Side-chain swaps in a nanobody against an XRE family regulator

The target is an XRE family transcriptional regulator from Alphaproteobacteria, possibly one domain of the full protein. The modelled site spans helices and loops, with exposed hydrophobic side chains among charged and polar ones. Structures and effects on binding are all computed here, not measured.

Target sequence: MTEIERFRETVEKFIASKGMTPTQFGREYAADPLFVFQLRDGREPRTPTRQRILEAIAAPKPEKEQAA

Starting nanobody: QVQLVESGGGLVQPGGSLRLSCAASGFTISDNAMTWVRQAPGKGPEWIATINIKGSTDYADSTKGRFTISRDNAKNTLYLQMTSLKPEDTALYYCARDDPIYGSYSSGFYRGPGTQVTVSS

Modelled complex:
């Protein structure tokens, strides 16, 4: 499994676990509503972008739950 | 056997309106979040709007207030009602399933081929 494939799987598992849409994830974590669709199409985000997103996934995200 | 087929595009004057349709087969639209995307010539794709399973909608700032996403579950069809169209809205418009997908899928099966919208005087 390549580093990009591992990253995509991590993102997809996170999305599923939170009950969110790919578009919502892209808007909130990548500033790009189409981020997940582009991952699925084989696009490779740059390393700083992947690291920032992985850090955000690992951290508590109170603004999403409080915005309900 | 999942298919999405868009229609309703065409040539329209600035300020005009169009309603795009996205007919789904092989799955039930109301069981999925659905999204409209557009791509102008020479530009990357641009997200337009999403409707989730509960029917809640979300819109890109560039089209908010002018475009409305909706669905007709009896016809298994997604819609994009566009008003106050501008030349900048000229693009290929396509729909896609916007659900979490865990596992393999073919990239061509989660979106349709698109319908062209051209806004010009």
């Amino acid at each position: 499994m390549t580093e990009i494939e591992r990253f995509r799987e991590t993102v997809e598992k996170f999305i599923a676990s939170k009950g969110m849409t790919p578009t919502q994830f892209g808007r909130e974590y990548a500033a790009d509503p189409l981020f997940v669709f582009q991952l699925r199409d084989g696009r490779e985000p740059r390393t700083p972008t992947r690291q920032r997103i992985l850090e955000a996934i690992a951290a508590p995200k109170p603004e999403k739950e409080q915005a309900a | 056997q999942v298919q999405l087929v868009e229609s309703g595009g065409g040539l329209v004057q600035p300020g005009g309106s169009l309603r795009l349709s996205c007919a789904a087969s092989g799955f039930t639209i109301s069981d999925n979040a659905m999204t409209w995307v557009r791509q102008a010539p020479g530009k990357g794709p641009e997200w337009i709007a999403t409707i989730n399973i509960k029917g809640s909608t979300d819109y890109a700032d560039s089209t908010k207030g002018r475009f409305t996403i909706s669905r007709d579950n009896a016809k298994n069809t997604l819609y994009l009602q566009m008003t106050s169209l501008k030349p900048e809205d000229t693009a290929l418009y396509y729909c896609a399933r916007d659900d979490p997908i865990y596992g393999s899928y073919s990239s061509g099966f989660y979106r349709g081929p698109g319908t062209q919208v051209t806004v010009s005087s």

Numbering is sequential along each chain, not by an antibody scheme. Framework residues V37, P45 and W47 gather around target L34, CDR2 reaches target R27, and CDR3 supplies the other contacts. Each candidate is made from the working design, the best so far, and compared with it. All swaps are in the nanobody.

The first candidate, I101→V, shortens a CDR3 side chain resting on target R40. Predicted binding is about the same. Valine only grazes target E12 and R40, so the missing methyl group seems to matter little in this setting. The working design stays.

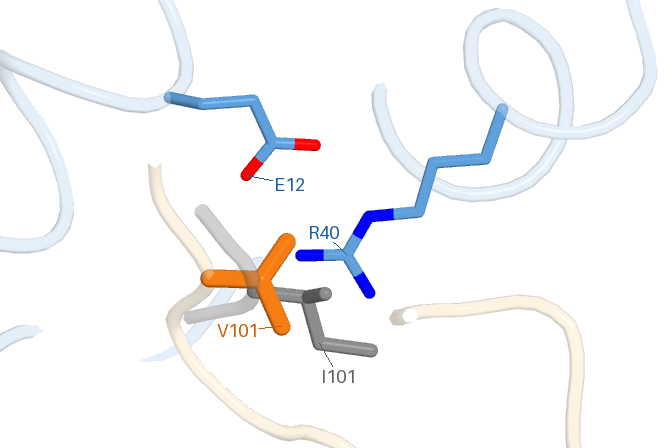
I101→V beside target E12 and R40, with the old side chain gray, the new one orange and target residues blue. Each close-up shows one of several predicted models, with close polar atoms joined by dashes; the discussion ignores those that don't recur across predictions.

Next comes D98→G/Y102→I. In CDR3, D98 hydrogen-bonds to target T23 and lies against P22 and F37, while Y102 touches target K13. The pair is expected to be a far weaker binder and is dropped. No reliable pose emerges. Glycine cannot replace aspartate's side-chain hydrogen bonds, a plausible cause, though either swap could contribute.

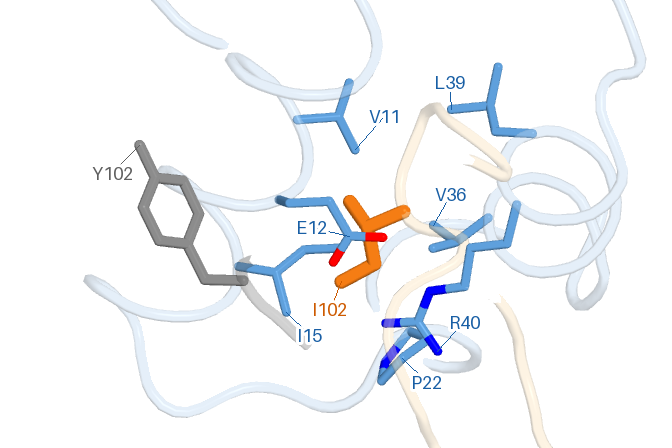
Y102→I laid onto the earlier pose, near target E12, I15 and R40.

D58→W/D99→I replaces two acids: D58 in CDR2 forms a salt bridge with target R27, and D99 bonds through its backbone to target R40. This candidate comes out far ahead in the prediction and becomes the working design. W58 rests on target A68 and I99 keeps the backbone bond. Nanobody T35 gains a hydrogen bond to target T23, and D98 now meets target T21. New packing or the removal of a poorly placed charge could be responsible.

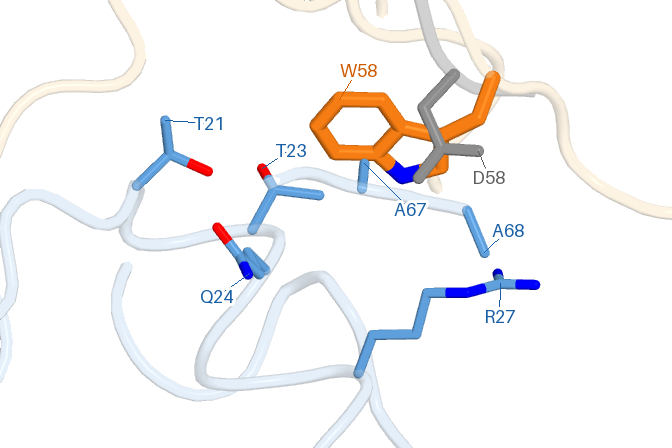
D58→W with target T23, R27, A67 and A68.

I101→V is tried on this new background, where isoleucine touches target R40 and its backbone bonds to target E12. The result is expected to be a stronger binder and is carried forward. Valine keeps both contacts and adds a backbone bond to target R8. Nanobody P45, Y102 and Y110 gain contacts with target Q38, E12 and R40, respectively. The smaller side chain may let the altered loop settle closer: a swap's value can depend on its neighbours.

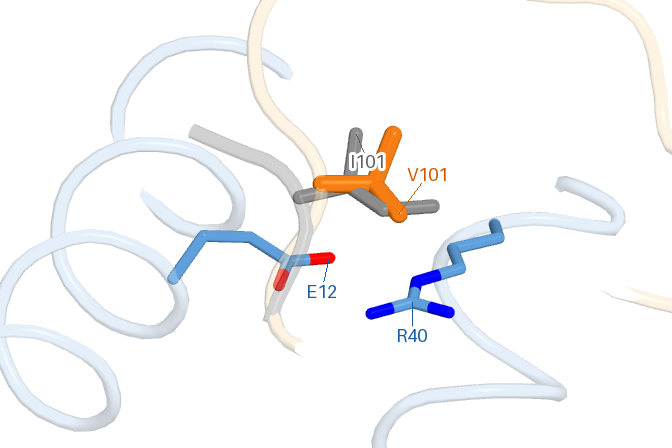
I101→V near target E12 and R40.

I99→D/Y102→P changes a residue whose backbone bonds to target R40 and a ring lying across target E12, K13 and A16. The prediction puts it far behind. D99 retains the bond, but proline only brushes target E12 and R40, and nanobody A96 and Y110 leave target F37. The lost ring, the constrained backbone and the restored charge are all possible causes.

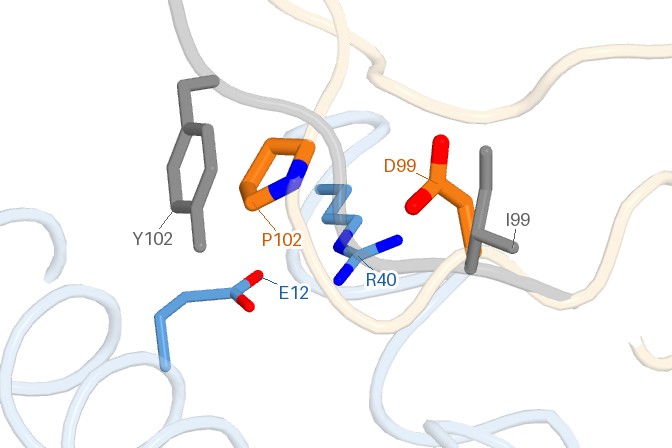
I99→D/Y102→P near target E12 and R40, with the old binder laid onto the new pose.

P100→T replaces a proline seated on target I15 and A16. A weaker binder is expected. Threonine nevertheless keeps that packing and adds hydrogen bonds to target E12. Proline's rigidity may be worth more to the loop than these bonds, which must compete with water.

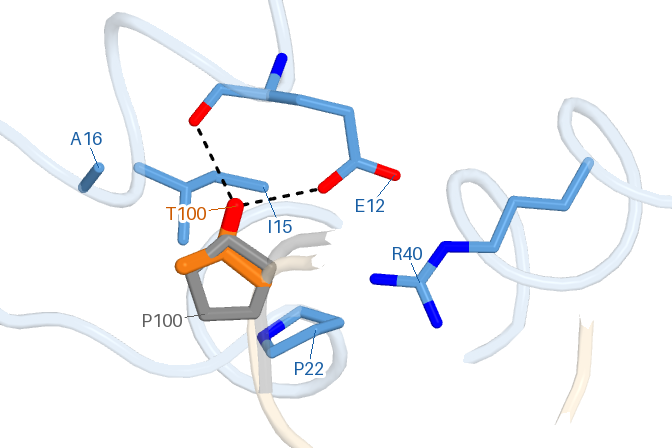
P100→T with target E12, I15 and A16.

In W58→D/I99→L, the outgoing tryptophan lies on target A67 and A68 and bonds to the A67 backbone, while I99 has its backbone bond to target R40. The prediction is about level, leaving the working design unchanged. D58 recovers the salt bridge to target R27, and leucine keeps the backbone bond. This suggests that the earlier large gain owed more to replacing D99 than to adding tryptophan, although neither is tested alone.

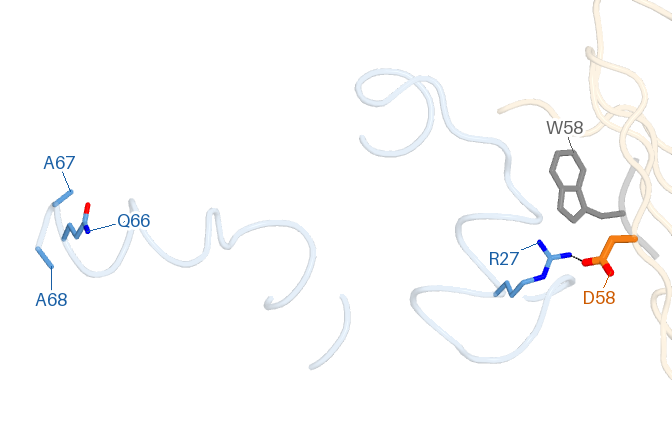
W58→D with target R27, A67 and A68.

D98→Y puts a large ring in place of the aspartate that now hydrogen-bonds to target T21 and T23. It falls far behind in the prediction, and the nanobody cannot be placed with confidence. With the earlier glycine candidate, this points to a need for a compact hydrogen-bond acceptor beside these threonines.

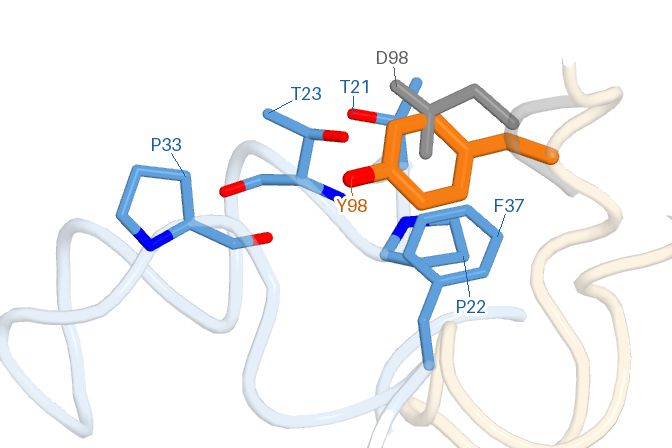
D98→Y laid onto the earlier pose, near target T21, T23 and F37.

A96→Y/I99→L enlarges an alanine touching target F37 and again alters the residue bonded to target R40. Expected binding hardly changes, and the swaps are not kept. Both contacts survive, though nanobody Y102 leaves target A16. Position 96 apparently has room for a ring, with no evident benefit.

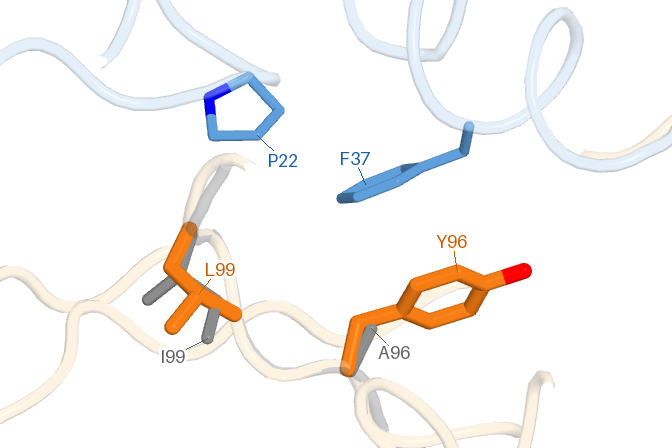
A96→Y/I99→L with target P22 and F37.

W58→M/Y110→E exchanges the tryptophan on target A67 and A68, along with a CDR3 tyrosine that lies against target F37 and R40 and hydrogen-bonds to D41. The candidate is expected to be a much weaker binder. Methionine leans on target R27, while glutamate finds no lasting partner. Since an earlier candidate tolerates losing W58, suspicion falls on position 110, where an acid removes aromatic packing and may repel target D41.

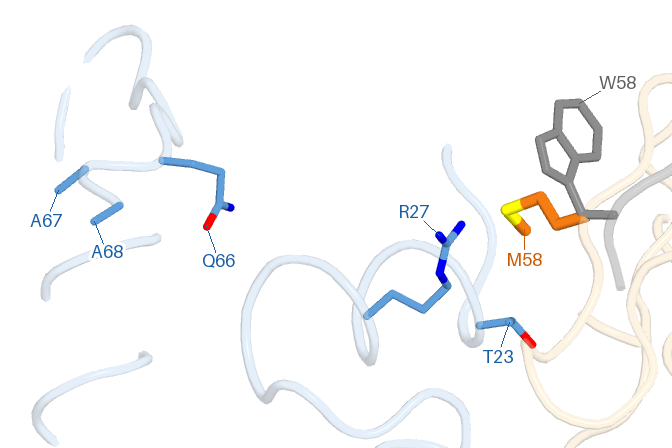
W58→M with target R27, A67 and A68.

V101→T/G103→A alters two residues whose backbones bond to target R8; the valine also contacts target E12 and R40. It comes out far behind in the prediction. Threonine keeps only the backbone bond to target E12, alanine makes no stable contact, and nanobody Y110 loses its packing. Added polarity at 101, or reduced backbone freedom at 103, may reshape the loop.

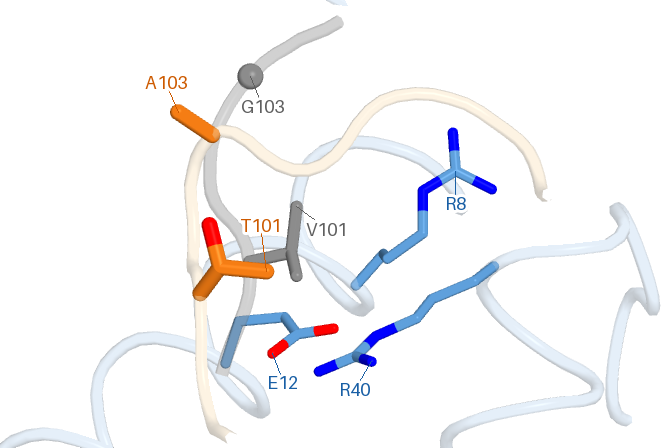
V101→T/G103→A with target R8, E12 and R40.

P100→W returns to the proline on target I15 and A16. Binding is predicted to weaken. Tryptophan touches the same residues, so the contacts do not explain the decline, though a role for proline in shaping the loop would.

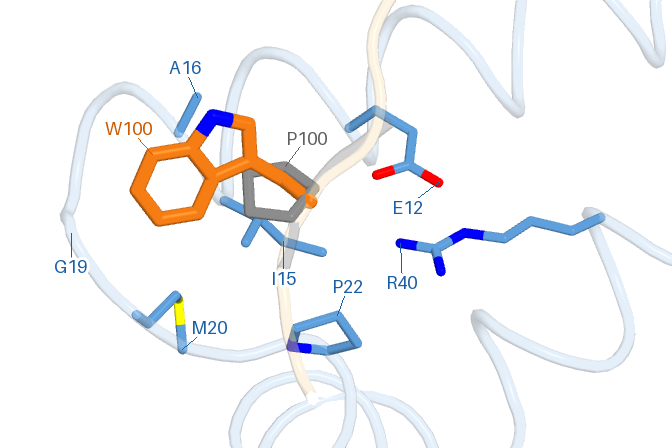
P100→W with target I15, A16 and M20.

P100→N offers the same patch, target I15 and A16, a small amide. This one lands far behind in the prediction. Local packing persists, but V101 loses its bond to target E12, and W58 and Y110 slip off target A68 and F37, respectively. Such scattered losses fit the idea that proline organizes more than its own contacts.

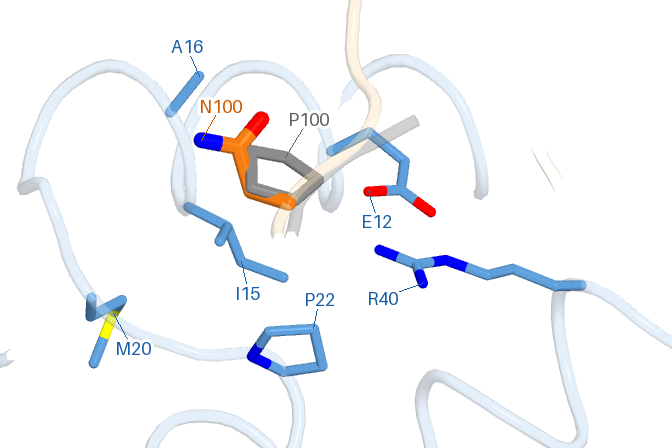
P100→N with target E12, I15 and A16.

W58→D/V101→S removes the tryptophan on target A67 and A68 and the valine contacting target R8, E12 and R40. The pair is expected to be a weaker binder. D58 pairs with target R27, but serine retains only the bond to target E12, and Y110 loses its packing. Serine is the likelier cause, since D58 is tolerated alongside L99.

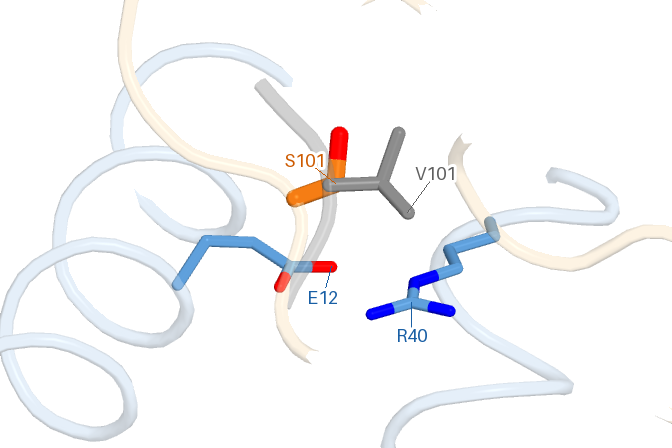
V101→S near target E12 and R40.

W58→D/V101→Y replaces the same two residues, now with a ring where valine meets target R40. It also trails in the prediction. The salt bridge to target R27 returns and tyrosine lies against target E12 and R40, yet the bond to target R8 and the packing of Y110 disappear. Fit within the loop seems to matter more at 101 than added surface.

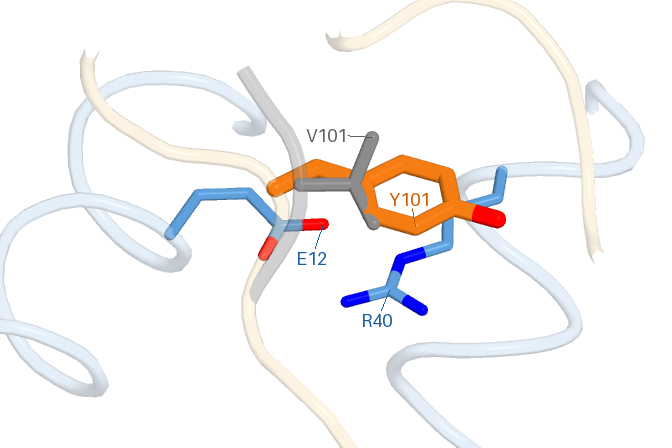
V101→Y near target E12 and R40.

Y105→D changes a CDR3 residue with no persistent target contact. It comes out behind in the prediction. Aspartate has no steady partner either, while W58 leaves target A68 and Y110 leaves target F37. Direct contacts offer no explanation; an effect on loop shape or charge is possible.

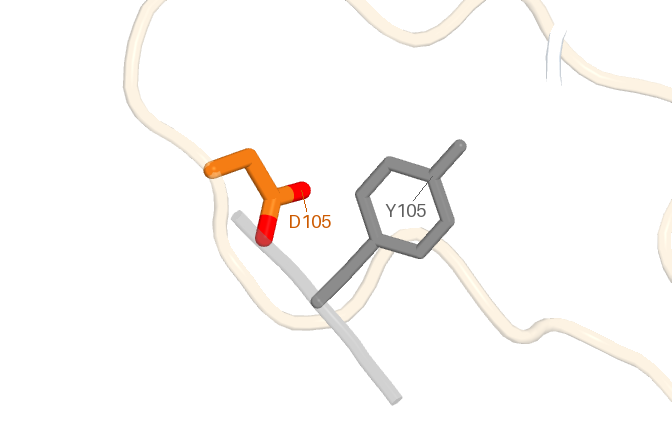
Y105→D, with the old binder laid onto the new pose.

The best design overall carries D58→W/D99→I/I101→V. It is expected to be a far stronger binder than the starting nanobody, and its interface is modelled with confidence.

Final nanobody: QVQLVESGGGLVQPGGSLRLSCAASGFTISDNAMTWVRQAPGKGPEWIATINIKGSTWYADSTKGRFTISRDNAKNTLYLQMTSLKPEDTALYYCARDIPVYGSYSSGFYRGPGTQVTVSS

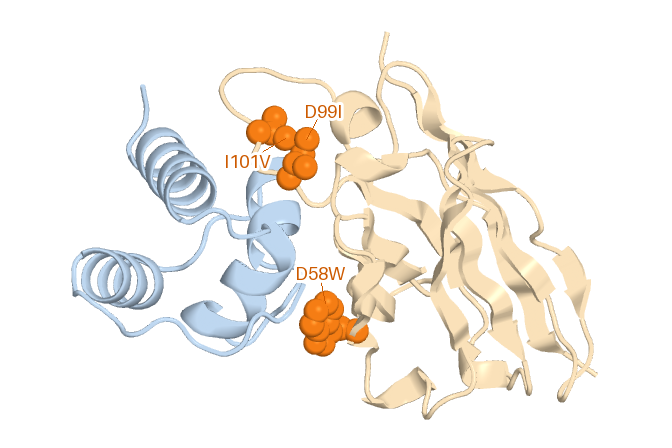
The whole final complex, with the target pale blue, the nanobody pale orange and the changed side chains as orange spheres.

Against this target, the predictions favor an interface carried by CDR3, with framework V37, P45 and W47 covering target L34. They favor aspartate at 98 to hydrogen-bond with target T21 and T23, and proline at 100 against target I15 and A16. Compact, nonpolar valine suits 101, where the backbone reaches target R8 and E12. On the less direct evidence of paired swaps, they favor isoleucine or leucine at 99, glycine at 103, tyrosine at 102 along target E12, K13 and A16, and tyrosine at 110 beside target F37, R40 and D41.

There appears to be more freedom at 58, for tryptophan or aspartate, and at 96, for alanine or tyrosine. The predictions argue against replacing D98 or P100, placing acids at 99, 105 or 110, and assuming that an extra contact always helps or that a residue without one is free to change.